User: What is the target, and where does the antibody sit on it?

Target sequence: MRGGQLTISWLRITLIAIKLPVTNQINAGAQANFPLPNIGPGAALDDVFTSKDEDKPISGGLFTMVKADEPLVYTYGYHELKIILEGEIHLEDAAKPGEVIKAKAGDVLRIEKGTTVKFTSPTQGKGV

Starting antibody Fv: VH: QVQLQESGPGLVKPSETLSLTCTVSGFSRRLFNVHWVRQAPGKGLEWLGVISKFPKADYNTPFTSRLTISVDTSKNQFSLKLSSVTAADTAVYYCARELPMGLEHWGQGTLVTVSS VL: EIVLTQSPDFQSVTPKEKVTITCRASQSVLLSLHWYQQKPDQSPKLLIKHVSYLQSGIPSRFSGSGSGTDFTLTINSLEAEDAATYYCQQNYSTKSTFGQGTKLEIK

In silico complex, binder last:
Amino acid sequence: MRGGQLTISWLRITLIAIKLPVTNQINAGAQANFPLPNIGPGAALDDVFTSKDEDKPISGGLFTMVKADEPLVYTYGYHELKIILEGEIHLEDAAKPGEVIKAKAGDVLRIEKGTTVKFTSPTQGKGV
Amino acid sequence: QVQLQESGPGLVKPSETLSLTCTVSGFSRRLFNVHWVRQAPGKGLEWLGVISKFPKADYNTPFTSRLTISVDTSKNQFSLKLSSVTAADTAVYYCARELPMGLEHWGQGTLVTVSS
Amino acid sequence: EIVLTQSPDFQSVTPKEKVTITCRASQSVLLSLHWYQQKPDQSPKLLIKHVSYLQSGIPSRFSGSGSGTDFTLTINSLEAEDAATYYCQQNYSTKSTFGQGTKLEIK
């Protein structure tokens, strides 16, 4: 039982009895079929959905890489969580040279706002 | 196709507040940043600030006390307010949409003249 | 603040010549440098992103190179329509900056 005394049993199976609206959306088959424009060295990216929350919007999108002659360098103006769906994507924080994170399918990444990241792949990779 | 258009008064009196709106039209599912950039007559581009839908703006340091950039996501409108203006604030004001690698879409710009 | 210093400020050039414009950053911006063209009475237009990647629709006579602190925009065979002011921009910092600009005119 986690959380305070009060919350443990009511969070059982981590399911809160929330009825989702019937107007929710799906992009079926997006991992394989969603078209992604090129954004830099061997890299393609687009958002699939962005929420309409005025205060704290959230985007979900797809990112792909193939092997390229130089890294994609990007400075984050926001926090990001990413899961690798296919292949592998390597990340190096520009402030920590030589410390390469080698992410593979199934891995979850946390990238902090203000971080400059060098992205590469030795082969190819896809994430959300 | 995405279009940006600046709007607001073309003439502002000294010491008053300059207020501009950037309307982003066209379909876009992308999360993007909107930047404000100005250009005094005959001068270069001056970056003013940036905001995304994560409502926190970042400003060019000399403007932090006078400049407010905000967004109304329900109207897809971005606002700029510059207080205590002087003749030095006369410029063409641009809004521009940043996609992952650069400012790809620019408004046409609007001239604001600060004059008595 | 990251200061971008362009050179030259102004250049009068003959058509079909090779033109080189430089941008020097006060500290490393890695590969987070972009180039813009602005013609009189027009909005700036993105030419080159991420140092060397031409924006869609930009002629191949334009190219970019460099990394870190020193960057170059090259126009390999100048054409009359290339008369404009050129700006570099870094977004390595969340506080972006522009170079002061380089104006090209045709002799």
């Amino acid at each position: 039982m986690r959380g305070g005394q009060l919350t443990i049993s009511w969070l059982r199976i981590t399911l809160i009895a929330i009825k989702l609206p019937v107007t929710n959306q799906i992009n079926a088959g997006a991992q394989a079929n969603f078209p992604l424009p090129n954004i830099g060295p061997g890299a393609a990216l687009d958002d699939v959905f962005t929420s309409k929350d005025e205060d704290k919007p959230i985007s979900g999108g797809l990112f792909t890489m193939v092997k390229a002659d130089e890294p994609l360098v990007y400075t984050y103006g926001y926090h990001e969580l990413k899961i690798i769906l296919e292949g592998e994507i390597h990340l190096e924080d520009a402030a920590k040279p030589g410390e390469v994170i080698k992410a593979k399918a199934g891995d979850v990444l946390r990238i902090e706002k203000g971080t400059t990241v060098k992205f590469t792949s030795p082969t190819q990779g896809k994430g959300v | 196709q995405v279009q940006l258009q600046e709007s607001g008064p073309g003439l502002v009196k000294p010491s008053e507040t300059l207020s501009l709106t950037c309307t982003v039209s066209g379909f876009s599912r992308r999360l993007f940043n909107v930047h404000w950039v100005r250009q005094a007559p005959g001068k270069g581009l001056e970056w003013l600030g940036v905001i995304s839908k994560f409502p926190k703006a970042d400003y060019n340091t000399p403007f932090t006390s006078r400049l407010t950039i905000s967004v109304d996501t329900s109207k897809n409108q971005f606002s700029l307010k510059l207080s205590s203006v002087t003749a030095a604030d006369t410029a063409v004001y641009y809004c521009a949409r940043e996609l992952p690698m650069g400012l790809e879409h620019w408004g046409q710009g609007t001239l604001v003249t600060v004059s008595s | 603040e990251i200061v971008l210093t362009q050179s030259p400020d102004f250049q009068s050039v003959t058509p079909k010549e090779k033109v080189t414009i430089t941008c020097r950053a006060s500290q490393s911006v890695l590969l987070s440098l972009h180039w813009y063209q602005q013609k009189p009475d027009q909005s700036p237009k993105l030419l080159i992103k991420h140092v060397s990647y031409l924006q869609s629709g930009i002629p191949s006579r334009f190219s970019g190179s460099g990394s870190g602190t020193d960057f170059t925009l090259t126009i390999n065979s100048l054409e009359a329509e290339d008369a404009a002011t050129y700006y570099c921009q870094q977004n390595y910092s969340t506080k972006s900056t522009f170079g002061q600009g380089t104006k090209l005119e045709i002799k």

Expert: The target is an (S)-ureidoglycine aminohydrolase cupin domain-containing protein from Cantharellales. The site spans strands carrying acidic D46 and D47 and the largely hydrophobic run L72, V73 and Y74, along with neighboring loops. Target residues have no prefix, while H: and L: mark the antibody's heavy and light chains, each numbered sequentially.

At the start, H:R29 and H:R30 form salt bridges with D46, H:F54 rests against P57 and Y78, and H:M101 covers L72 and Y74. The light chain gathers around V73. All structures and binding effects here are computed, and it would take experiments to confirm them.

User: Each variant builds on the best design so far, the incumbent. How does H:R29E+H:R30K compare?

Expert: It scores about level with the start, which remains the incumbent. In CDR-H1, H:K30 preserves the salt bridge to D46. H:E29 gives up arginine's contacts with F34, D46 and D47, instead touching F49 and hydrogen bonding with T50. The new contacts may offset those lost.

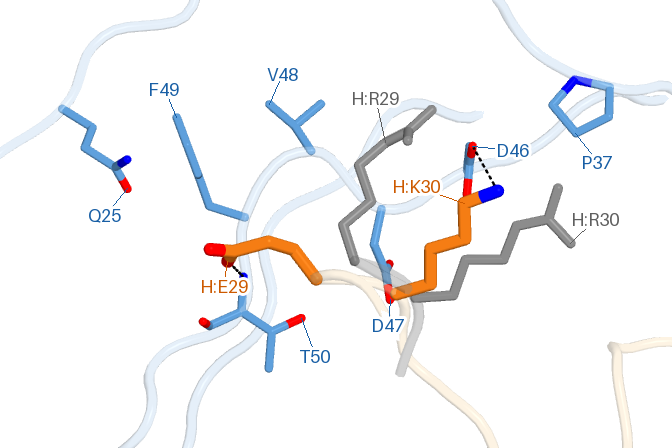
H:R29E+H:R30K, with old side chains gray, new ones orange, and target residues including D46, F49 and T50 blue. Throughout, dashed lines are the polar contacts of just the one model drawn; the text counts only contacts that most of the models share.

User: What about H:M101Y?

Expert: It scores below the incumbent. Methionine in CDR-H3 lies against L72 and Y74, whereas the tyrosine variant cannot be placed reliably. A rigid ring may fit poorly where a flexible chain can adapt.

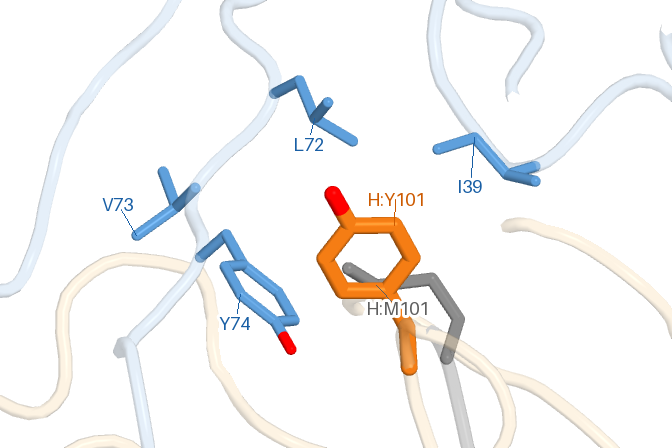
H:M101Y beside L72, V73 and Y74.

User: And H:R30G+H:M101N?

Expert: This pair scores above the start and becomes the incumbent. H:G30 exchanges the salt bridge to D46 for a hydrogen bond from its own backbone. H:N101 leaves L72, sits against Y74 and T75, and hydrogen bonds to the T75 backbone. The pose shifts, and L:S32 also bonds to T75. A short amide plausibly suits the strand's exposed backbone, though neither mutation can be credited alone.

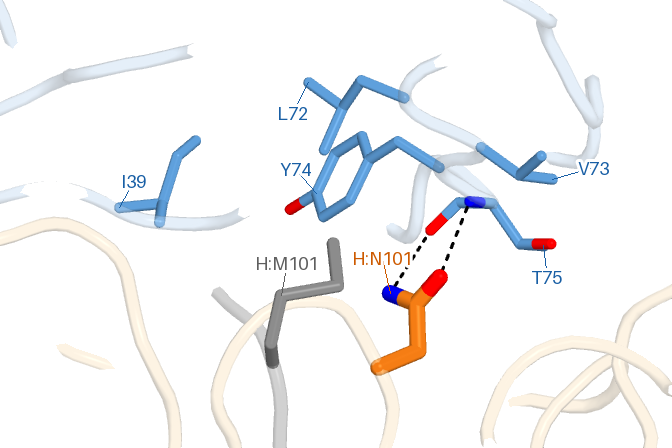
H:M101N with L72, Y74 and T75.

User: What does H:R29K do?

Expert: It roughly ties with the incumbent and is not kept. Arginine's salt bridge with D46 gives way to a hydrogen bond from the lysine backbone, and H:S28 gains contact with P37. That salt bridge appears replaceable.

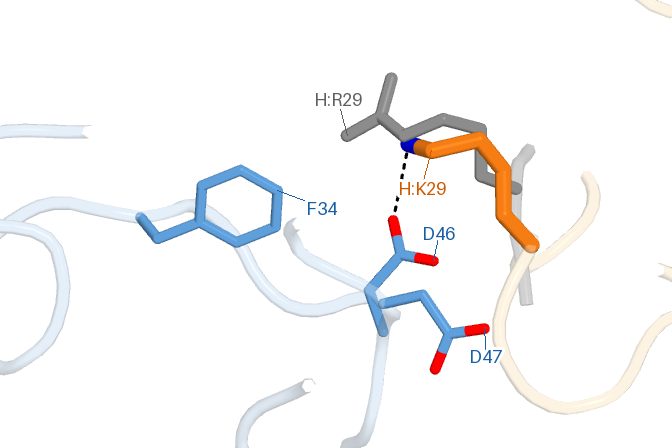
H:R29K near F34, D46 and D47.

User: How about H:R29K+H:N101Q?

Expert: That scores far below the incumbent. No dependable pose emerges to show what replaces the contacts with D46, Y74 and T75. Since H:R29K alone changes little, H:N101Q is the likely cause. Glutamine carries the same amide one carbon farther out, perhaps too far for the bond to T75.

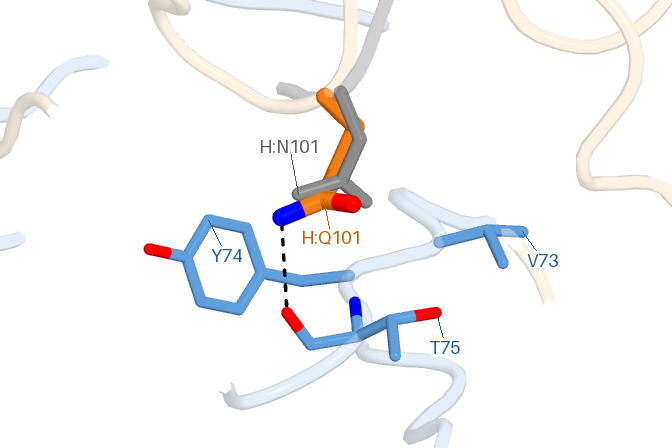
H:N101Q alongside V73, Y74 and T75.

User: What happens with H:R29N+L:Y53I?

Expert: The result is about even, so the incumbent stays. H:N29 replaces the salt bridge with hydrogen bonds to D46 and the D47 backbone, and H:L31 gains contact with D47. In CDR-L2, tyrosine's contact with E70 becomes a faint brush of isoleucine against E70, P71 and V73. Neither the positive charge nor the ring seems essential.

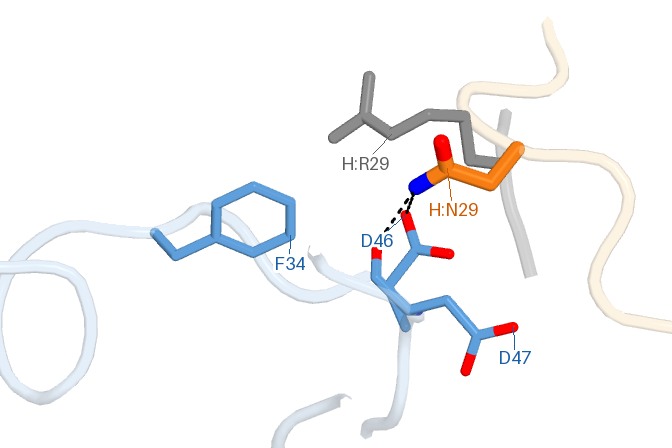
H:R29N with F34, D46 and D47.

User: And H:L31N+H:F54T?

Expert: It scores far below the incumbent. H:L31 normally meets Y74, and H:F54 in CDR-H2 nestles against P57, I58 and Y78. With polar replacements, the antibody's placement becomes uncertain. Lost hydrophobic contact is a reasonable explanation, but the two effects cannot be separated.

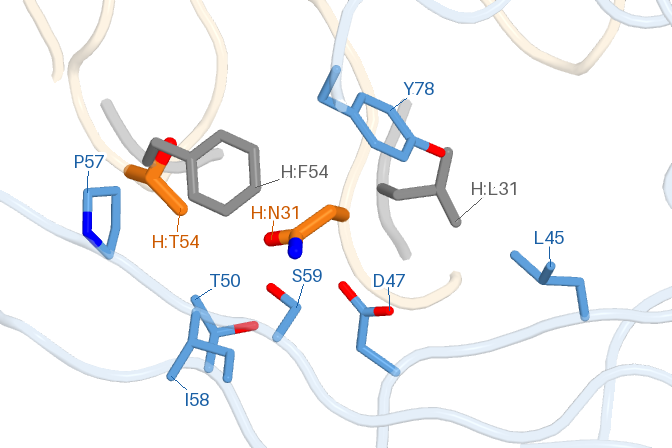
H:L31N+H:F54T laid onto the earlier design's pose, near L45, P57, I58 and Y78.

User: Where does H:L31H+H:N101M land?

Expert: About level with the incumbent, and neither mutation is kept. Where leucine touches Y74, H:H31 contacts L45 and hydrogen bonds with D46, D47, Y74 and Y78. H:M101 returns to L72 and Y74, and the bonds from H:N101 and L:S32 to T75 disappear as the pose shifts. Gains around the histidine may balance losses around T75.

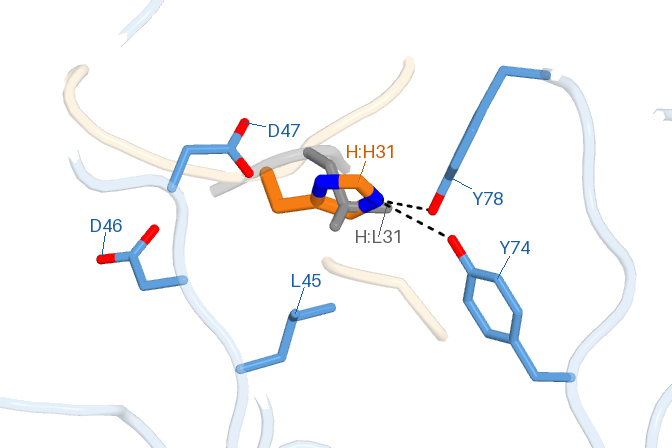
H:L31H among L45, D46, D47, Y74 and Y78.

User: What about L:Y53Q?

Expert: It scores above the incumbent and takes its place. Tyrosine leans on E70, whereas glutamine hydrogen bonds to the backbone of P71. The gain belongs to this mutation, and comes despite losing the bond between L:S32 and T75. A flexible amide probably suits this loop because it can reach the proline's carbonyl oxygen.

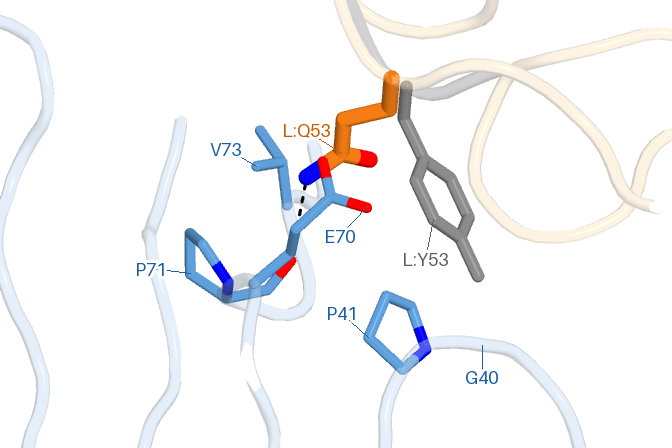
L:Y53Q near P41, E70, P71 and V73.

User: How does H:R29D+H:K56I fare?

Expert: This variant scores far below the incumbent, and its pose is unresolved. Beforehand, H:R29 only grazes D46 and H:K56 has no steady partner, so direct contacts explain little. A more negative binder might be repelled by this acidic site, although glutamate is tolerated in H:R29E+H:R30K.

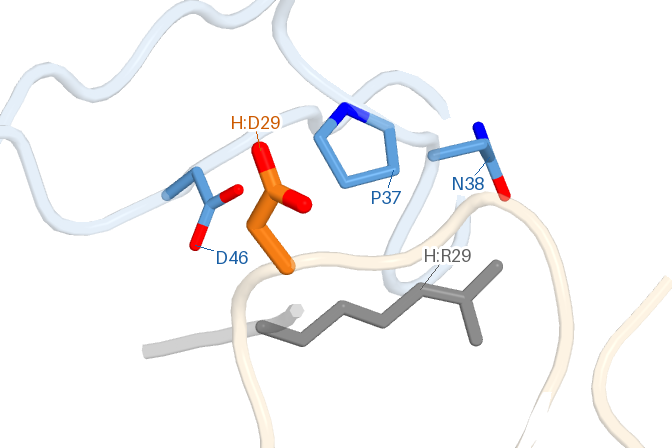
H:R29D laid onto the earlier design's pose, with P37, N38 and D46.

User: And H:P100Y+L:Q53L?

Expert: The pair scores below the incumbent. H:P100 fits against I39, L72 and Y74, but tyrosine retains only I39. L:L53 touches P41 and has no amide to bond with P71. H:G30 also loses its bond to D46, and H:L31 moves from I39 and L45 to T50. Either mutation could be responsible, and new light-chain contacts with A95 and T75 apparently do not compensate.

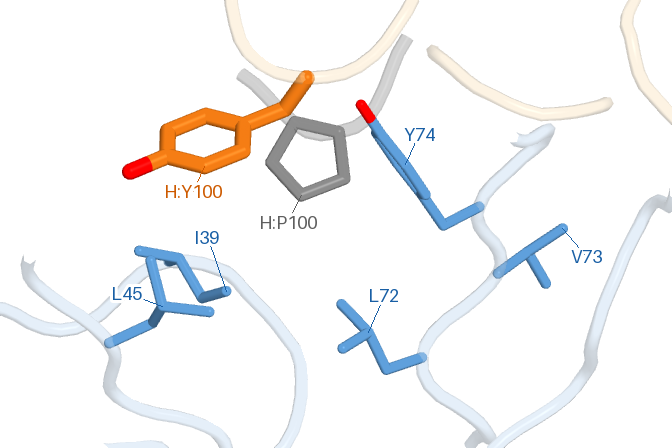
H:P100Y beside I39, L72 and Y74.

User: What comes of H:G30F+H:N101R?

Expert: It scores far below the incumbent. Glycine and asparagine supply hydrogen bonds to D46 and T75, while their replacements yield no trustworthy arrangement. Crowding by arginine would fit the results for tyrosine and glutamine at H:101, but methionine is tolerated, so shape and polarity may matter alongside size. The phenylalanine could also contribute.

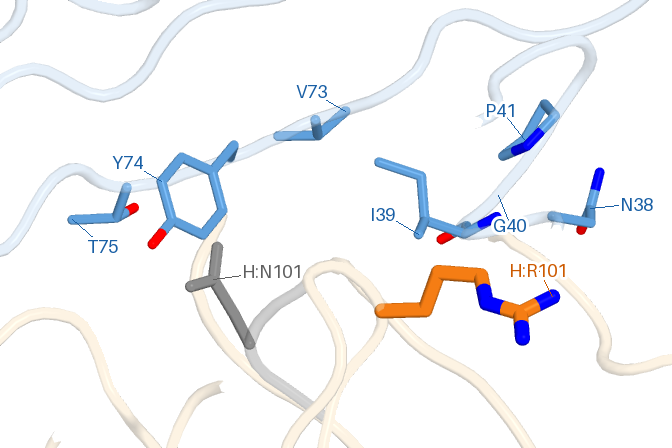
H:N101R laid onto the earlier design's pose, near I39, Y74 and T75.

User: How about H:P55R+L:Y92F?

Expert: This one scores above the incumbent, and both mutations carry forward. H:P55 has no stable contact, while arginine just reaches K52 and E54. L:F92 skims T75, G114 and T116, much as tyrosine does. Nearby, H:F54 gains contact with T50 and S59. Replacing proline may let CDR-H2 seat that ring better, but the mutated residues' own contacts do not explain the gain.

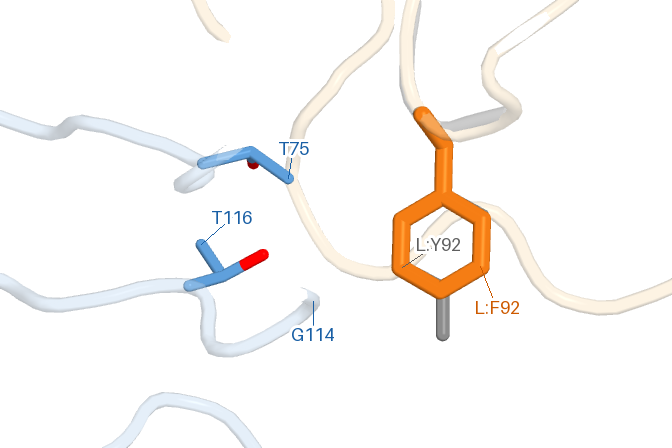
L:Y92F with T75, G114 and T116.

User: What does H:K53I+L:H50Q do?

Expert: It scores far below the new incumbent. H:K53 forms a salt bridge with D47 and L:H50 rests on V73, but the variant has no reliable placement. Isoleucine cannot pair with a carboxylate, and glutamine lacks histidine's flat ring, so either loss could matter.

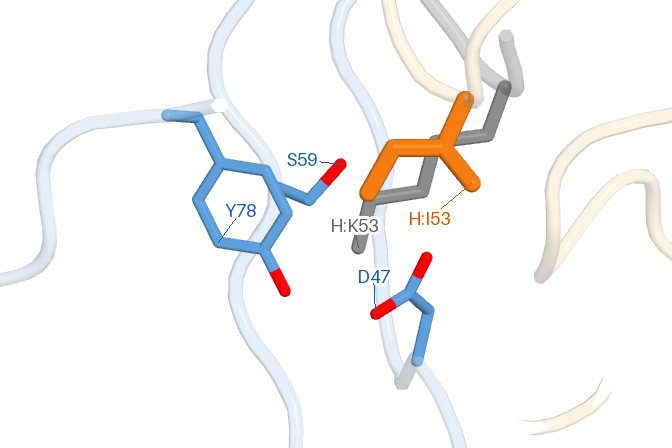
H:K53I near D47, S59 and Y78.

User: And H:G30N+L:H50D?

Expert: That combination scores below the incumbent. H:N30 keeps the backbone bond to D46 and adds a hydrogen bond to D47, while L:D50 still meets V73. H:L99 loses I39, though H:R29 and H:N101 gain contacts. These changes give no clear reason for the drop, but placing a charge against hydrophobic V73 may be costly.

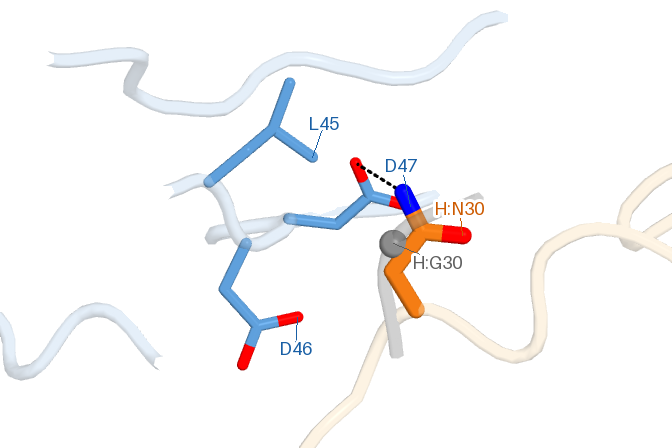
H:G30N beside L45, D46 and D47.

User: Where does H:K56H+L:Q53L come out?

Expert: Far below the incumbent. H:K56 and L:Q53 lose their hydrogen bonds to the backbones of E54 and P71. In a shifted pose, histidine meets Y78 and K113, leucine meets N38 and G40, and H:N101 no longer lies against Y74. The lost bonds may help hold the antibody's orientation. Both variants containing L:Q53L fall behind, though neither isolates it.

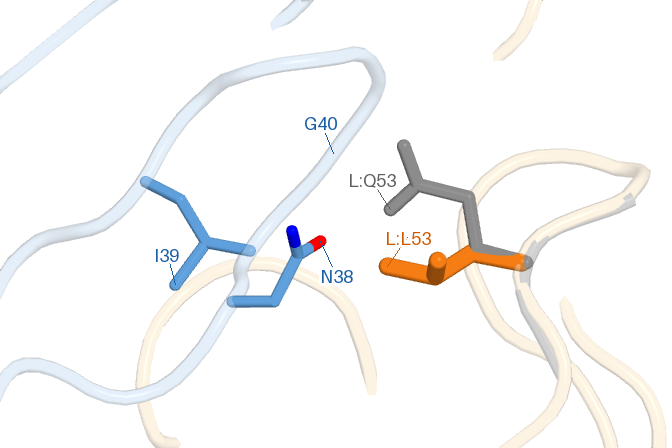
L:Q53L with N38, I39 and G40, the old binder laid onto the new pose.

User: What about H:G30R+L:H50L?

Expert: It scores far below the incumbent. The pose is too uncertain to say what becomes of glycine's bond to D46 or histidine's contact with V73. Arginine is accommodated at H:30 in the start, which casts suspicion on L:H50L, but it may no longer fit the altered interface.

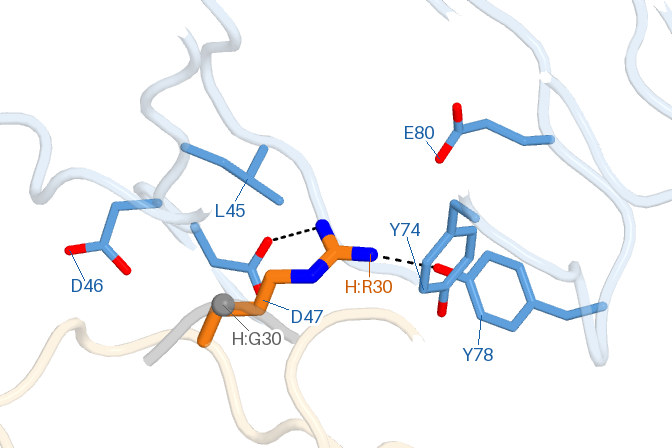
H:G30R near D46, D47, Y74 and Y78.

User: Which design is best overall?

Expert: The incumbent carrying H:R30G+H:P55R+H:M101N+L:Y53Q+L:Y92F, which scores far above the start and has a confidently predicted interface.

Final sequence: VH: QVQLQESGPGLVKPSETLSLTCTVSGFSRGLFNVHWVRQAPGKGLEWLGVISKFRKADYNTPFTSRLTISVDTSKNQFSLKLSSVTAADTAVYYCARELPNGLEHWGQGTLVTVSS VL: EIVLTQSPDFQSVTPKEKVTITCRASQSVLLSLHWYQQKPDQSPKLLIKHVSQLQSGIPSRFSGSGSGTDFTLTINSLEAEDAATYYCQQNFSTKSTFGQGTKLEIK

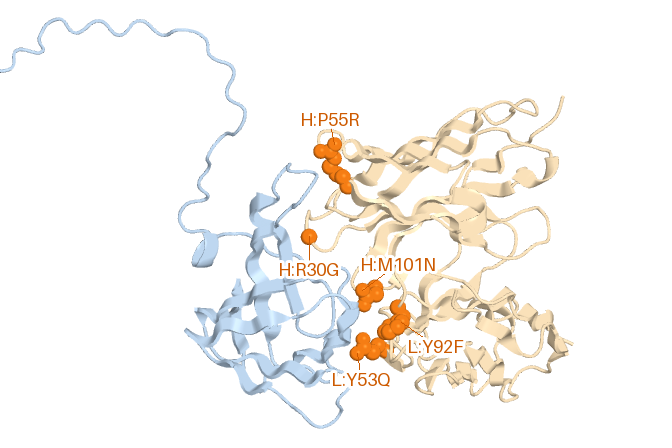
The whole final complex, with the target pale blue, the binder pale orange, and side chains that differ from the start as orange spheres.

User: What does this target want from a binder?

Expert: The predictions favor a hydrophobic center bordered by hydrogen bonds to the target's backbone. H:L31, H:L99 and H:P100 cover the patch formed by I39, L45, L72 and Y74, with histidine a possible alternative at H:31. Aromatic H:F54 lies against T50, P57, I58, S59 and Y78, while L:L31 and L:H50 meet V73.

Around these, they favor amides of suitable reach: glutamine at L:53 for P71, the only gain traced to a single mutation, and asparagine at H:101 for T75. Near the acidic residues, the preferred design has glycine at H:30 bonding to D46, lysine at H:53 pairing with D47, and lysine at H:56 reaching the E54 backbone. H:R55 and L:F92 are favored as a pair, and H:29 accepts several polar side chains.

The predictions argue against tyrosine and probably glutamine at H:101. With less certainty, because the mutations come in pairs, they also disfavor arginine there, tyrosine at H:100, leucine at L:53, small polar residues at H:31 and H:54 together, and replacing H:G30, H:K53, H:K56 or L:H50.